Side-chain swaps in a nanobody against DsrE

The target is the archaeal sulfur reduction protein DsrE: MTKLLYVIISGQEAEEKFDIALISAIRMVENKRVEKMKILFFGRSELLVARATGDRAEKIRKLIQLGVIDSACTMVAKNFNIEEELKVRGVPLEGYGTRLATLLDEGYVPLSF

The starting nanobody, numbered sequentially along its chain, is: EVQLVESGGGLVQAGGSLRLSCAASGRTDSIVPMGWFRQAPGKERTFVARILWVNDNTYYADSVKGRFTISRDNAKNTVYLQMNSLKPEDTAIYYCAADVLGASNSGFDYWGQGTQVTVSS

Here is the predicted structure of the unmutated complex.
Amino acid sequence: MTKLLYVIISGQEAEEKFDIALISAIRMVENKRVEKMKILFFGRSELLVARATGDRAEKIRKLIQLGVIDSACTMVAKNFNIEEELKVRGVPLEGYGTRLATLLDEGYVPLSF
Amino acid sequence: EVQLVESGGGLVQAGGSLRLSCAASGRTDSIVPMGWFRQAPGKERTFVARILWVNDNTYYADSVKGRFTISRDNAKNTVYLQMNSLKPEDTAIYYCAADVLGASNSGFDYWGQGTQVTVSS
Repeated sequence: MTKLLYVIISGQEAEEKFDIALISAIRMVENKRVEKMKILFFGRSELLVARATGDRAEKIRKLIQLGVIDSACTMVAKNFNIEEELKVRGVPLEGYGTRLATLLDEGYVPLSF
Repeated sequence: EVQLVESGGGLVQAGGSLRLSCAASGRTDSIVPMGWFRQAPGKERTFVARILWVNDNTYYADSVKGRFTISRDNAKNTVYLQMNSLKPEDTAIYYCAADVLGASNSGFDYWGQGTQVTVSS
């Protein structure tokens, strides 16, 4: 079975794409479609995570509970001044390039959103 | 649907230690992070520490890092804050808080009543 990596980049310019990635990730895990799942947030998507309310916040809580959120990019979070918001919520901050390379070396198949 | 009850506050001299406890009841399986905030008189409530239910990952505010330790006891649904090397600026009401699946709002929706910690010089 596949190790699946979602790289979620889309922000407010493509909120439907962002939200579908969250919905899809939850369904892939809960319906046991993949061996392992990881999510990297990179770019303006990190603002949507930090500022999530309502249904979007609920999906992010669910993904944290499922243990599939790997990280968001530290430098992007610093640039947007959202480091604490992400960390308090339960989204770790890491170097994007480092985490991407590591997960690919571990055999994760990437999809970008 | 989640109730939080703090205990362990009190008066302590600078350099001393206290251990705060927060017992959770209700839908405890729905907790995502649980943690501590504090509010000094006349100030805004600020983050102290949180622990993730899924994997016990911790995160601390810079002002308490190295002095405070958050931990939990799954059997009792209880989170602890061990506070060492206390300073007068740690004086505040300490609130236990949880973010829970099904909550209506972003951030932490469930709060305890607070427990006073006073650190004398």

All structures and outcomes here come from computational prediction, and none has been measured at the bench.

1. Ser104 to Gly, in the nanobody's CDR3, leaves predicted binding about the same. The serine has no steady contact with the target, and the glycine only grazes target Gly54, Glu58 and Arg61. The neighbouring Ala103 loses its backbone hydrogen bond to Arg61, at no evident net cost. The starting design remains the template, the best design so far and the basis of the next variant.

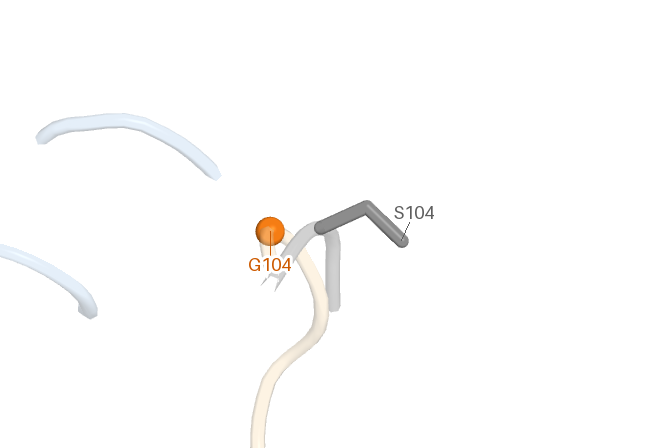
Ser104 to Gly, with no target residue near enough to draw; close-ups show the old side chain in gray, the new in orange and target residues in blue. The close-ups each come from a single predicted structure, whose polar contacts are dashed; only those that persist from model to model count as bonds in the text.

2. Leu52 to Ile in CDR2, with Gly107 to Phe and Phe108 to Tyr in CDR3, weakens predicted binding. Phe107 packs against target Ala57, Ile60 and Arg89, and Tyr108 adds a hydrogen bond to the backbone of target Val88. However, Ile52 keeps target Ile64 but loses Gly90. The nanobody's backbone also gives up hydrogen bonds, from Asp29 to target Gln65 and from Ala103 and Asn105 to target Arg61, while gaining one from Ser106 to Arg61. The losses may outweigh the gains, but no single swap can be blamed.

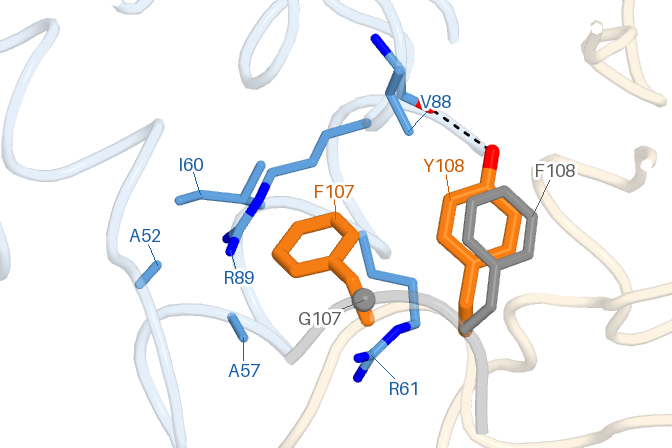
Gly107 to Phe and Phe108 to Tyr, with target Ala57, Ile60, Arg61, Val88 and Arg89.

3. With Leu52 to Ile, Ala103 to Ser and Gly107 to Phe, predicted binding is again weaker. Ile52 keeps the leucine's contacts this time, and Phe107 lies against target Ala57, Arg61 and Arg89. In CDR3, positions 103 and 105 lose their backbone hydrogen bonds to Arg61, while Ser106 gains one and leaves target Thr53. The loop may sit less well around the arginine. The template is unchanged.

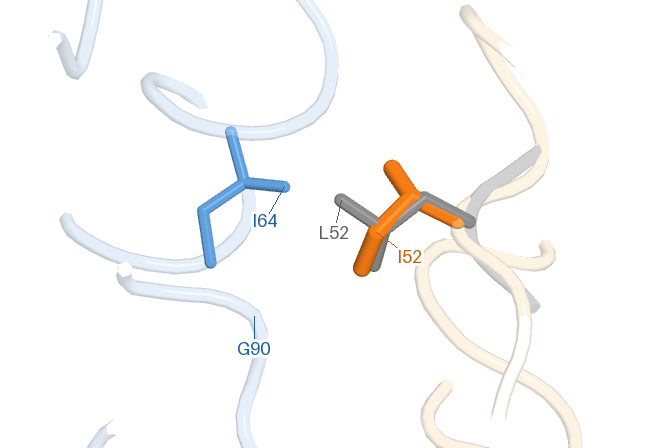
Leu52 to Ile, with target Ile64 and Gly90.

4. Combining Leu52 to Ile, Tyr59 to Pro and Ser106 to Gly makes predicted binding much weaker. In the template, Leu52 rests on target Ile64 and Gly90, Tyr59 on Lys87 and Val88, and Ser106 on Thr53. The variant cannot be placed reliably, so its contacts are unknown. Proline is a plausible suspect, since it removes an aromatic surface and constrains the backbone at the end of CDR2.

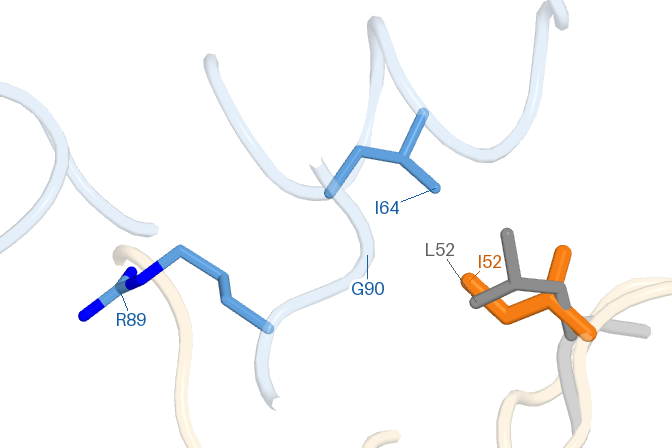
Leu52 to Ile, with the variant overlaid on the template's pose near target Ile64, Arg89 and Gly90.

5. Pro33 to Met in CDR1, together with Gly107 to Phe, strengthens predicted binding. The proline and glycine only brush the target, whereas Met33 packs against target Arg89 and Phe107 against Ala57, Ile60 and Arg89. An arginine's aliphatic stem is a good partner for nonpolar side chains, so the pair probably fills unused space. Ser106 trades target Thr53 for a backbone hydrogen bond to Arg61, and Asp29 loses its bond to target Gln65. Both swaps enter the template and share the credit.

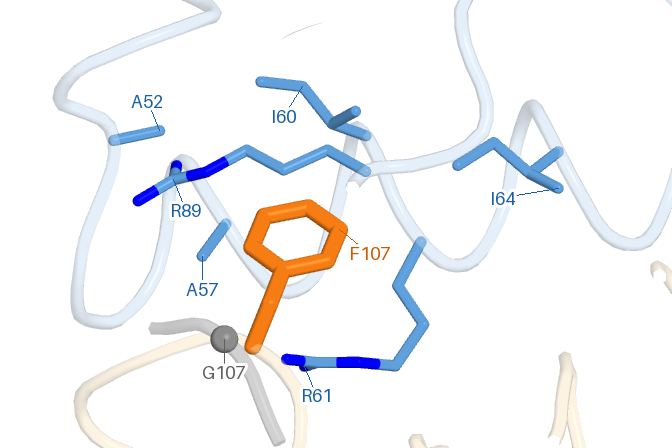
Gly107 to Phe, with target Ala57, Ile60, Arg61, Ile64 and Arg89.

6. Predicted binding is far weaker with the CDR3 swaps Leu101 to Lys and Phe107 to Met. No trustworthy pose emerges. Leu101 lies along target Arg61, Lys62 and Gln65, where another positive charge could be repelled, and methionine lacks the flat ring that Phe107 sets against Ala57, Ile60 and Arg89. Either swap could be responsible, and neither is kept.

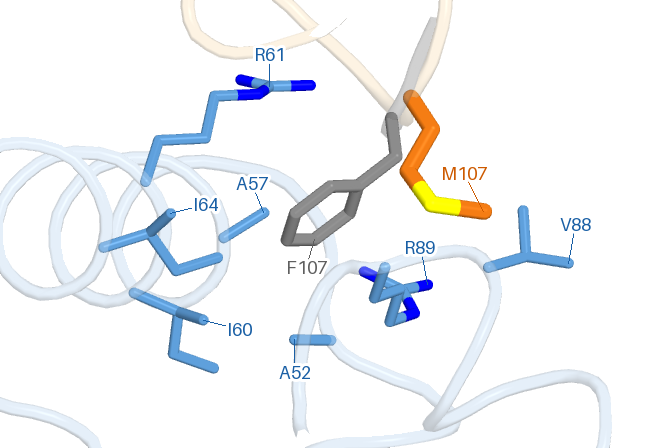
Phe107 to Met, with target Ala57, Ile60, Arg61 and Arg89.

7. Asp99 to Trp and Ser104 to Lys, both in CDR3, weaken predicted binding sharply. Trp99 packs against target Arg61, Ile64 and Arg89, but the aspartate's salt bridge to Arg61 is gone, and Lys104 finds no steady partner. The nanobody's Asp109 picks up a bridge to Arg61, Ser106 trades its bond to that arginine for target Thr53, Phe107 shifts from target Ala57 toward Val88, and Val54 leaves target Gln65. The bulky ring probably disturbs the fit, though the added positive charge may contribute.

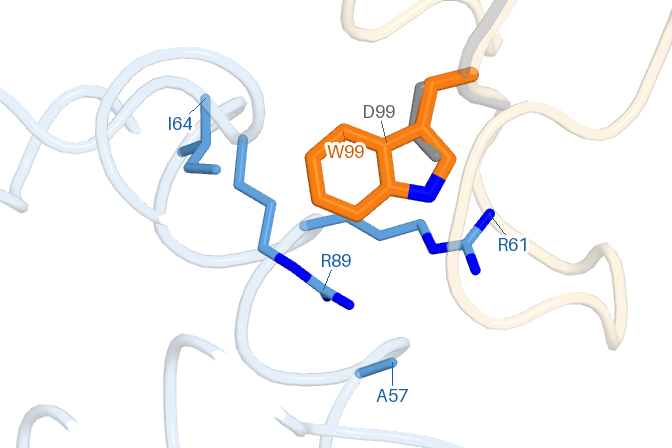
Asp99 to Trp, with target Ala57, Arg61, Ile64 and Arg89.

8. Val32 to Thr in CDR1, paired with Ser106 to Thr, gives weaker predicted binding. Val32 packs against target Ile64, whereas the threonine contacts Arg61 instead. Thr106 preserves the backbone hydrogen bond to Arg61. Elsewhere on the nanobody, Asn105 gains a backbone bond to target Gly54 and Val54 loses target Gln65. Replacing a methyl with a hydroxyl beside nonpolar Ile64 is a likely cost, although it is not tested alone.

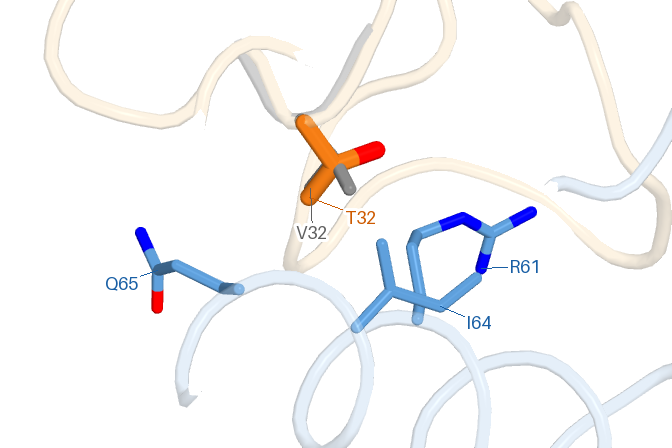
Val32 to Thr, with target Arg61, Ile64 and Gln65.

9. Phe108 to Tyr, on its own, makes predicted binding stronger. The ring still packs against target Val88 and now also forms a hydrogen bond to that residue's backbone. The added hydroxyl is the likely reason, as it supplies a polar contact without sacrificing nonpolar surface. This suggests that the setback in variant 2 came from the accompanying swaps or the different background. Tyr108 joins the template.

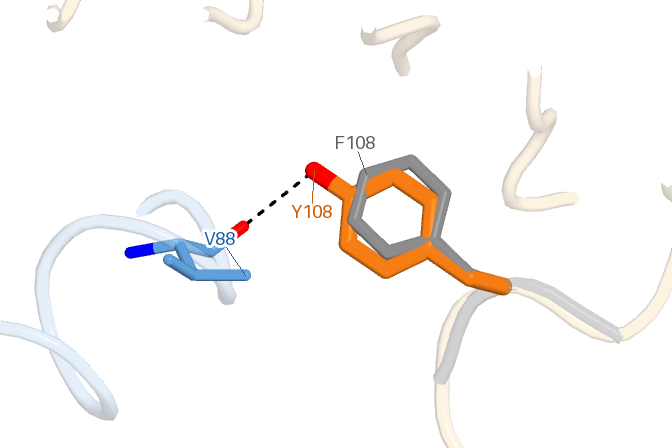
Phe108 to Tyr, with target Val88.

10. After the single swap Phe107 to Leu, predicted binding is weaker. Leucine keeps target Arg89 but no longer packs against Ala57 or Ile60. Being nonpolar is apparently not enough here, and the ring's breadth seems necessary to span the gap between these residues. Phe107 stays.

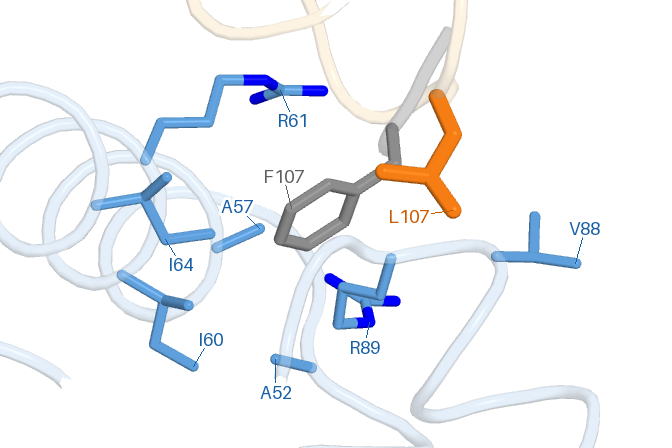
Phe107 to Leu, with target Ala57, Ile60 and Arg89.

11. Leu52 to Ile with Asn105 to Ser makes little difference to predicted binding. Ile52 covers target Ile64 and Gly90 as leucine does, and Ser105 retains the bond to target Gly54, which runs backbone to backbone and needs no particular side chain. The nanobody's Val54 loses touch with target Gly67. Ile52 thus looks tolerable here, which argues against blaming it alone for earlier losses. The template stands.

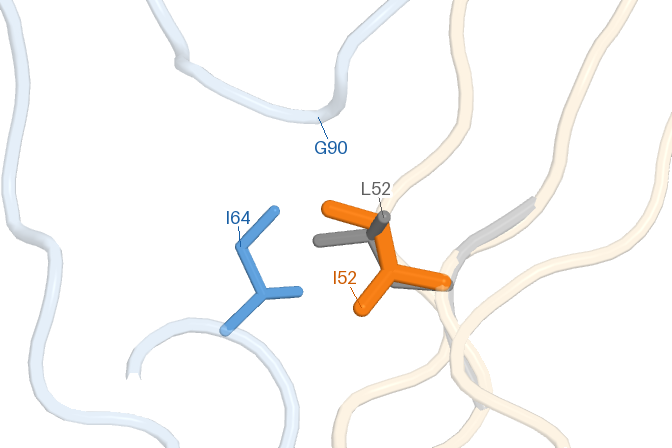
Leu52 to Ile, with target Ile64 and Gly90.

12. Leu101 to Gln weakens predicted binding. The glutamine hydrogen bonds to target Glu58 and to the backbones of Glu58 and Lys62, and it still packs against Arg61 and Lys62, but it loses Gln65. That lost contact may matter, and new hydrogen bonds can be worth little when they merely replace bonds to water. Leu101 is retained.

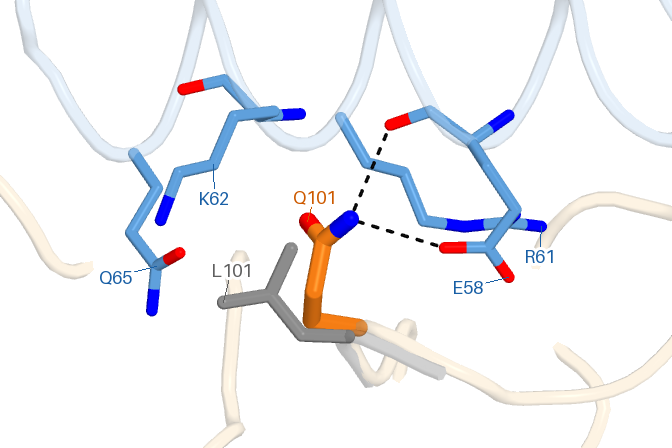
Leu101 to Gln, with target Glu58, Arg61, Lys62 and Gln65.

13. Predicted binding is stronger with Arg50 to Ile and Tyr59 to Gln in CDR2, plus Leu101 to Glu. Ile50 exchanges the arginine's hydrogen bond to the backbone of target Lys87 for packing against Val88. Gln59 keeps Lys87 and adds target Pro92. Glu101 gives up packing on target Arg61 and Lys62, but stays against Gln65 and hydrogen bonds to it. Removing a positive charge and adding a negative one may suit this basic surface, even though framework Asp62 now lies close to the like-charged target Glu83. All three swaps enter the template, with their individual contributions unresolved.

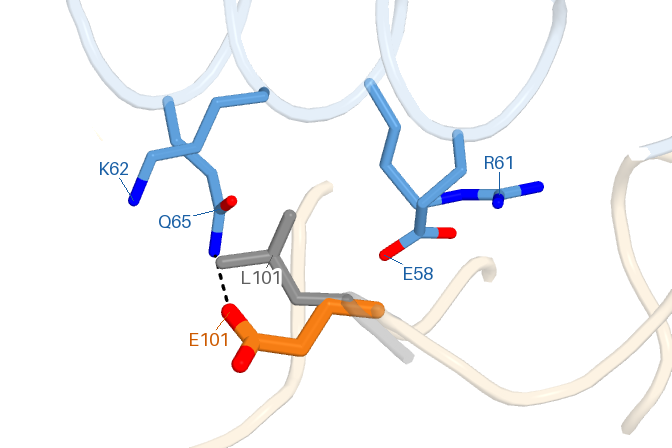
Leu101 to Glu, with target Glu58, Arg61, Lys62 and Gln65.

14. Glu101 to Asp and Ser106 to Gly leave predicted binding essentially level. The shorter aspartate loses the hydrogen bond to target Gln65 but keeps the packing and the negative charge, so that bond seems dispensable. Gly106 makes the same backbone bond to target Arg61 as serine. The template keeps Glu101 and Ser106.

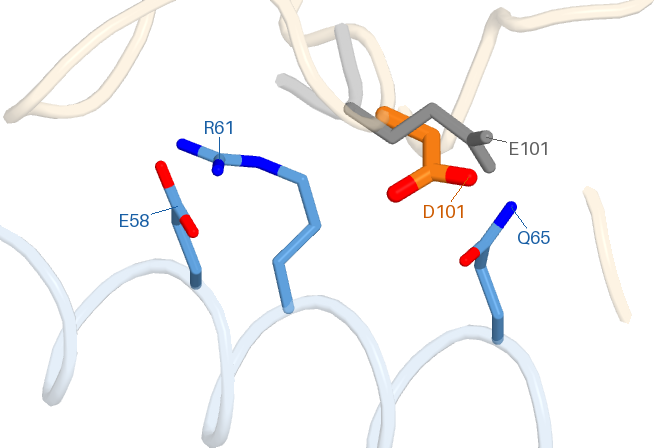
Glu101 to Asp, with target Glu58, Arg61 and Gln65.

15. With Val32 to Ala and Glu101 to Ile, predicted binding weakens. Val32 packs against target Arg61, Ile64 and Gln65, while alanine only skims the first two. Ile101 packs against Arg61 and Gln65 but has no charge or side-chain hydrogen bond. The nanobody also loses Ile50's contact with target Val88 and Val100's backbone bond to Arg61, though Asn105 gains packing on target Gly54. An underfilled position 32 would fit the result, but so would the lost charge. Neither swap is kept.

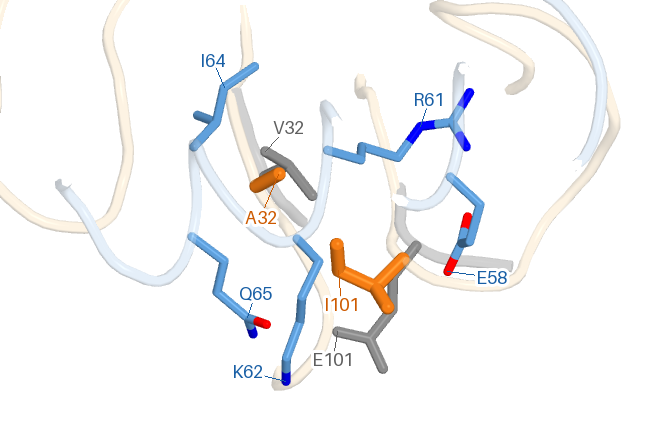
Glu101 to Ile and Val32 to Ala, with target Glu58, Arg61, Lys62, Ile64 and Gln65.

16. Val32 to Thr, Gly102 to Met and Phe107 to Ser together make predicted binding far weaker. Without a dependable pose, only the old contacts offer clues. Threonine puts a hydroxyl beside target Ile64, serine removes the ring against Ala57, Ile60 and Arg89, and methionine adds bulk where the backbone of Gly102 bonds to target Glu58. Any of these could contribute.

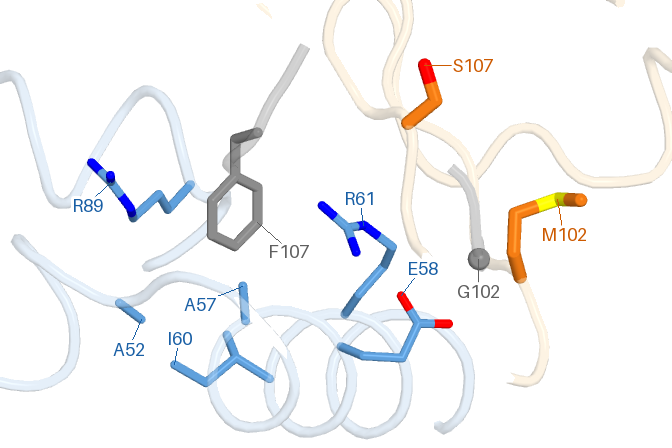
Phe107 to Ser and Gly102 to Met, with the variant overlaid on the template's pose near target Ala57, Glu58, Ile60, Arg61 and Arg89.

The best design overall is variant 13, which carries Met33, Ile50, Gln59, Glu101, Phe107 and Tyr108. Its predicted binding is much stronger than that of the starting nanobody, and its interface is modelled with confidence.

Its sequence is: EVQLVESGGGLVQAGGSLRLSCAASGRTDSIVMMGWFRQAPGKERTFVAIILWVNDNTQYADSVKGRFTISRDNAKNTVYLQMNSLKPEDTAIYYCAADVEGASNSFYDYWGQGTQVTVSS

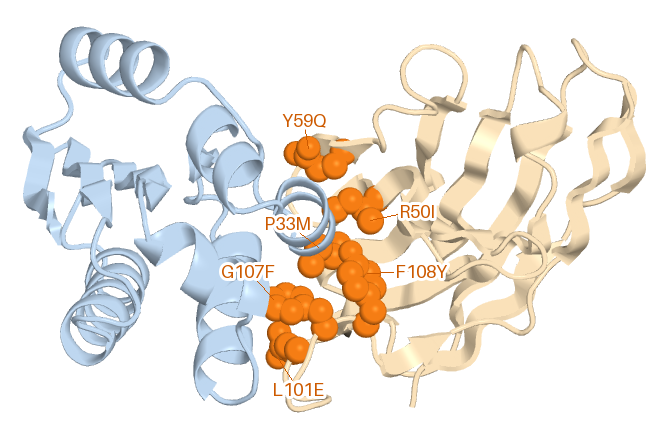
The final complex, with the target in pale blue, the nanobody in pale orange and side chains that differ from the start as orange spheres.

Against DsrE, the predictions favor a binder that grips both the helix running from Ala57 to Gln65 and the patch around Lys87, Val88 and Arg89. The clearest preferences are for aromatic side chains in CDR3: Phe107 spanning target Ala57, Ile60 and Arg89, and Tyr108 packing against Val88 while bonding to its backbone. Nonpolar side chains fill out the interface, with Met33 on target Arg89, Val32 and Leu52 on Ile64, and Phe37, Phe47 and Ile50 on Val88.

Target Arg61 is the polar centre, held by a salt bridge from Asp99 and by the backbones of Val100 and Ser106. Position 101 appears best served by a side chain that stays against target Gln65, and an acidic one fits well. The nanobody's Gly102 and Asn105 secure the loop to target Glu58 and Gly54 through their backbones, while positions 104 to 106 seem to tolerate small side chains.

The predictions disfavor leucine at 107 and glutamine at 101. On less direct evidence, from combined swaps, they also argue against other nonaromatic residues at 107, a smaller or polar residue at 32, bulk at 99 or 102, proline at 59, and added lysines near target Arg61 and Lys62.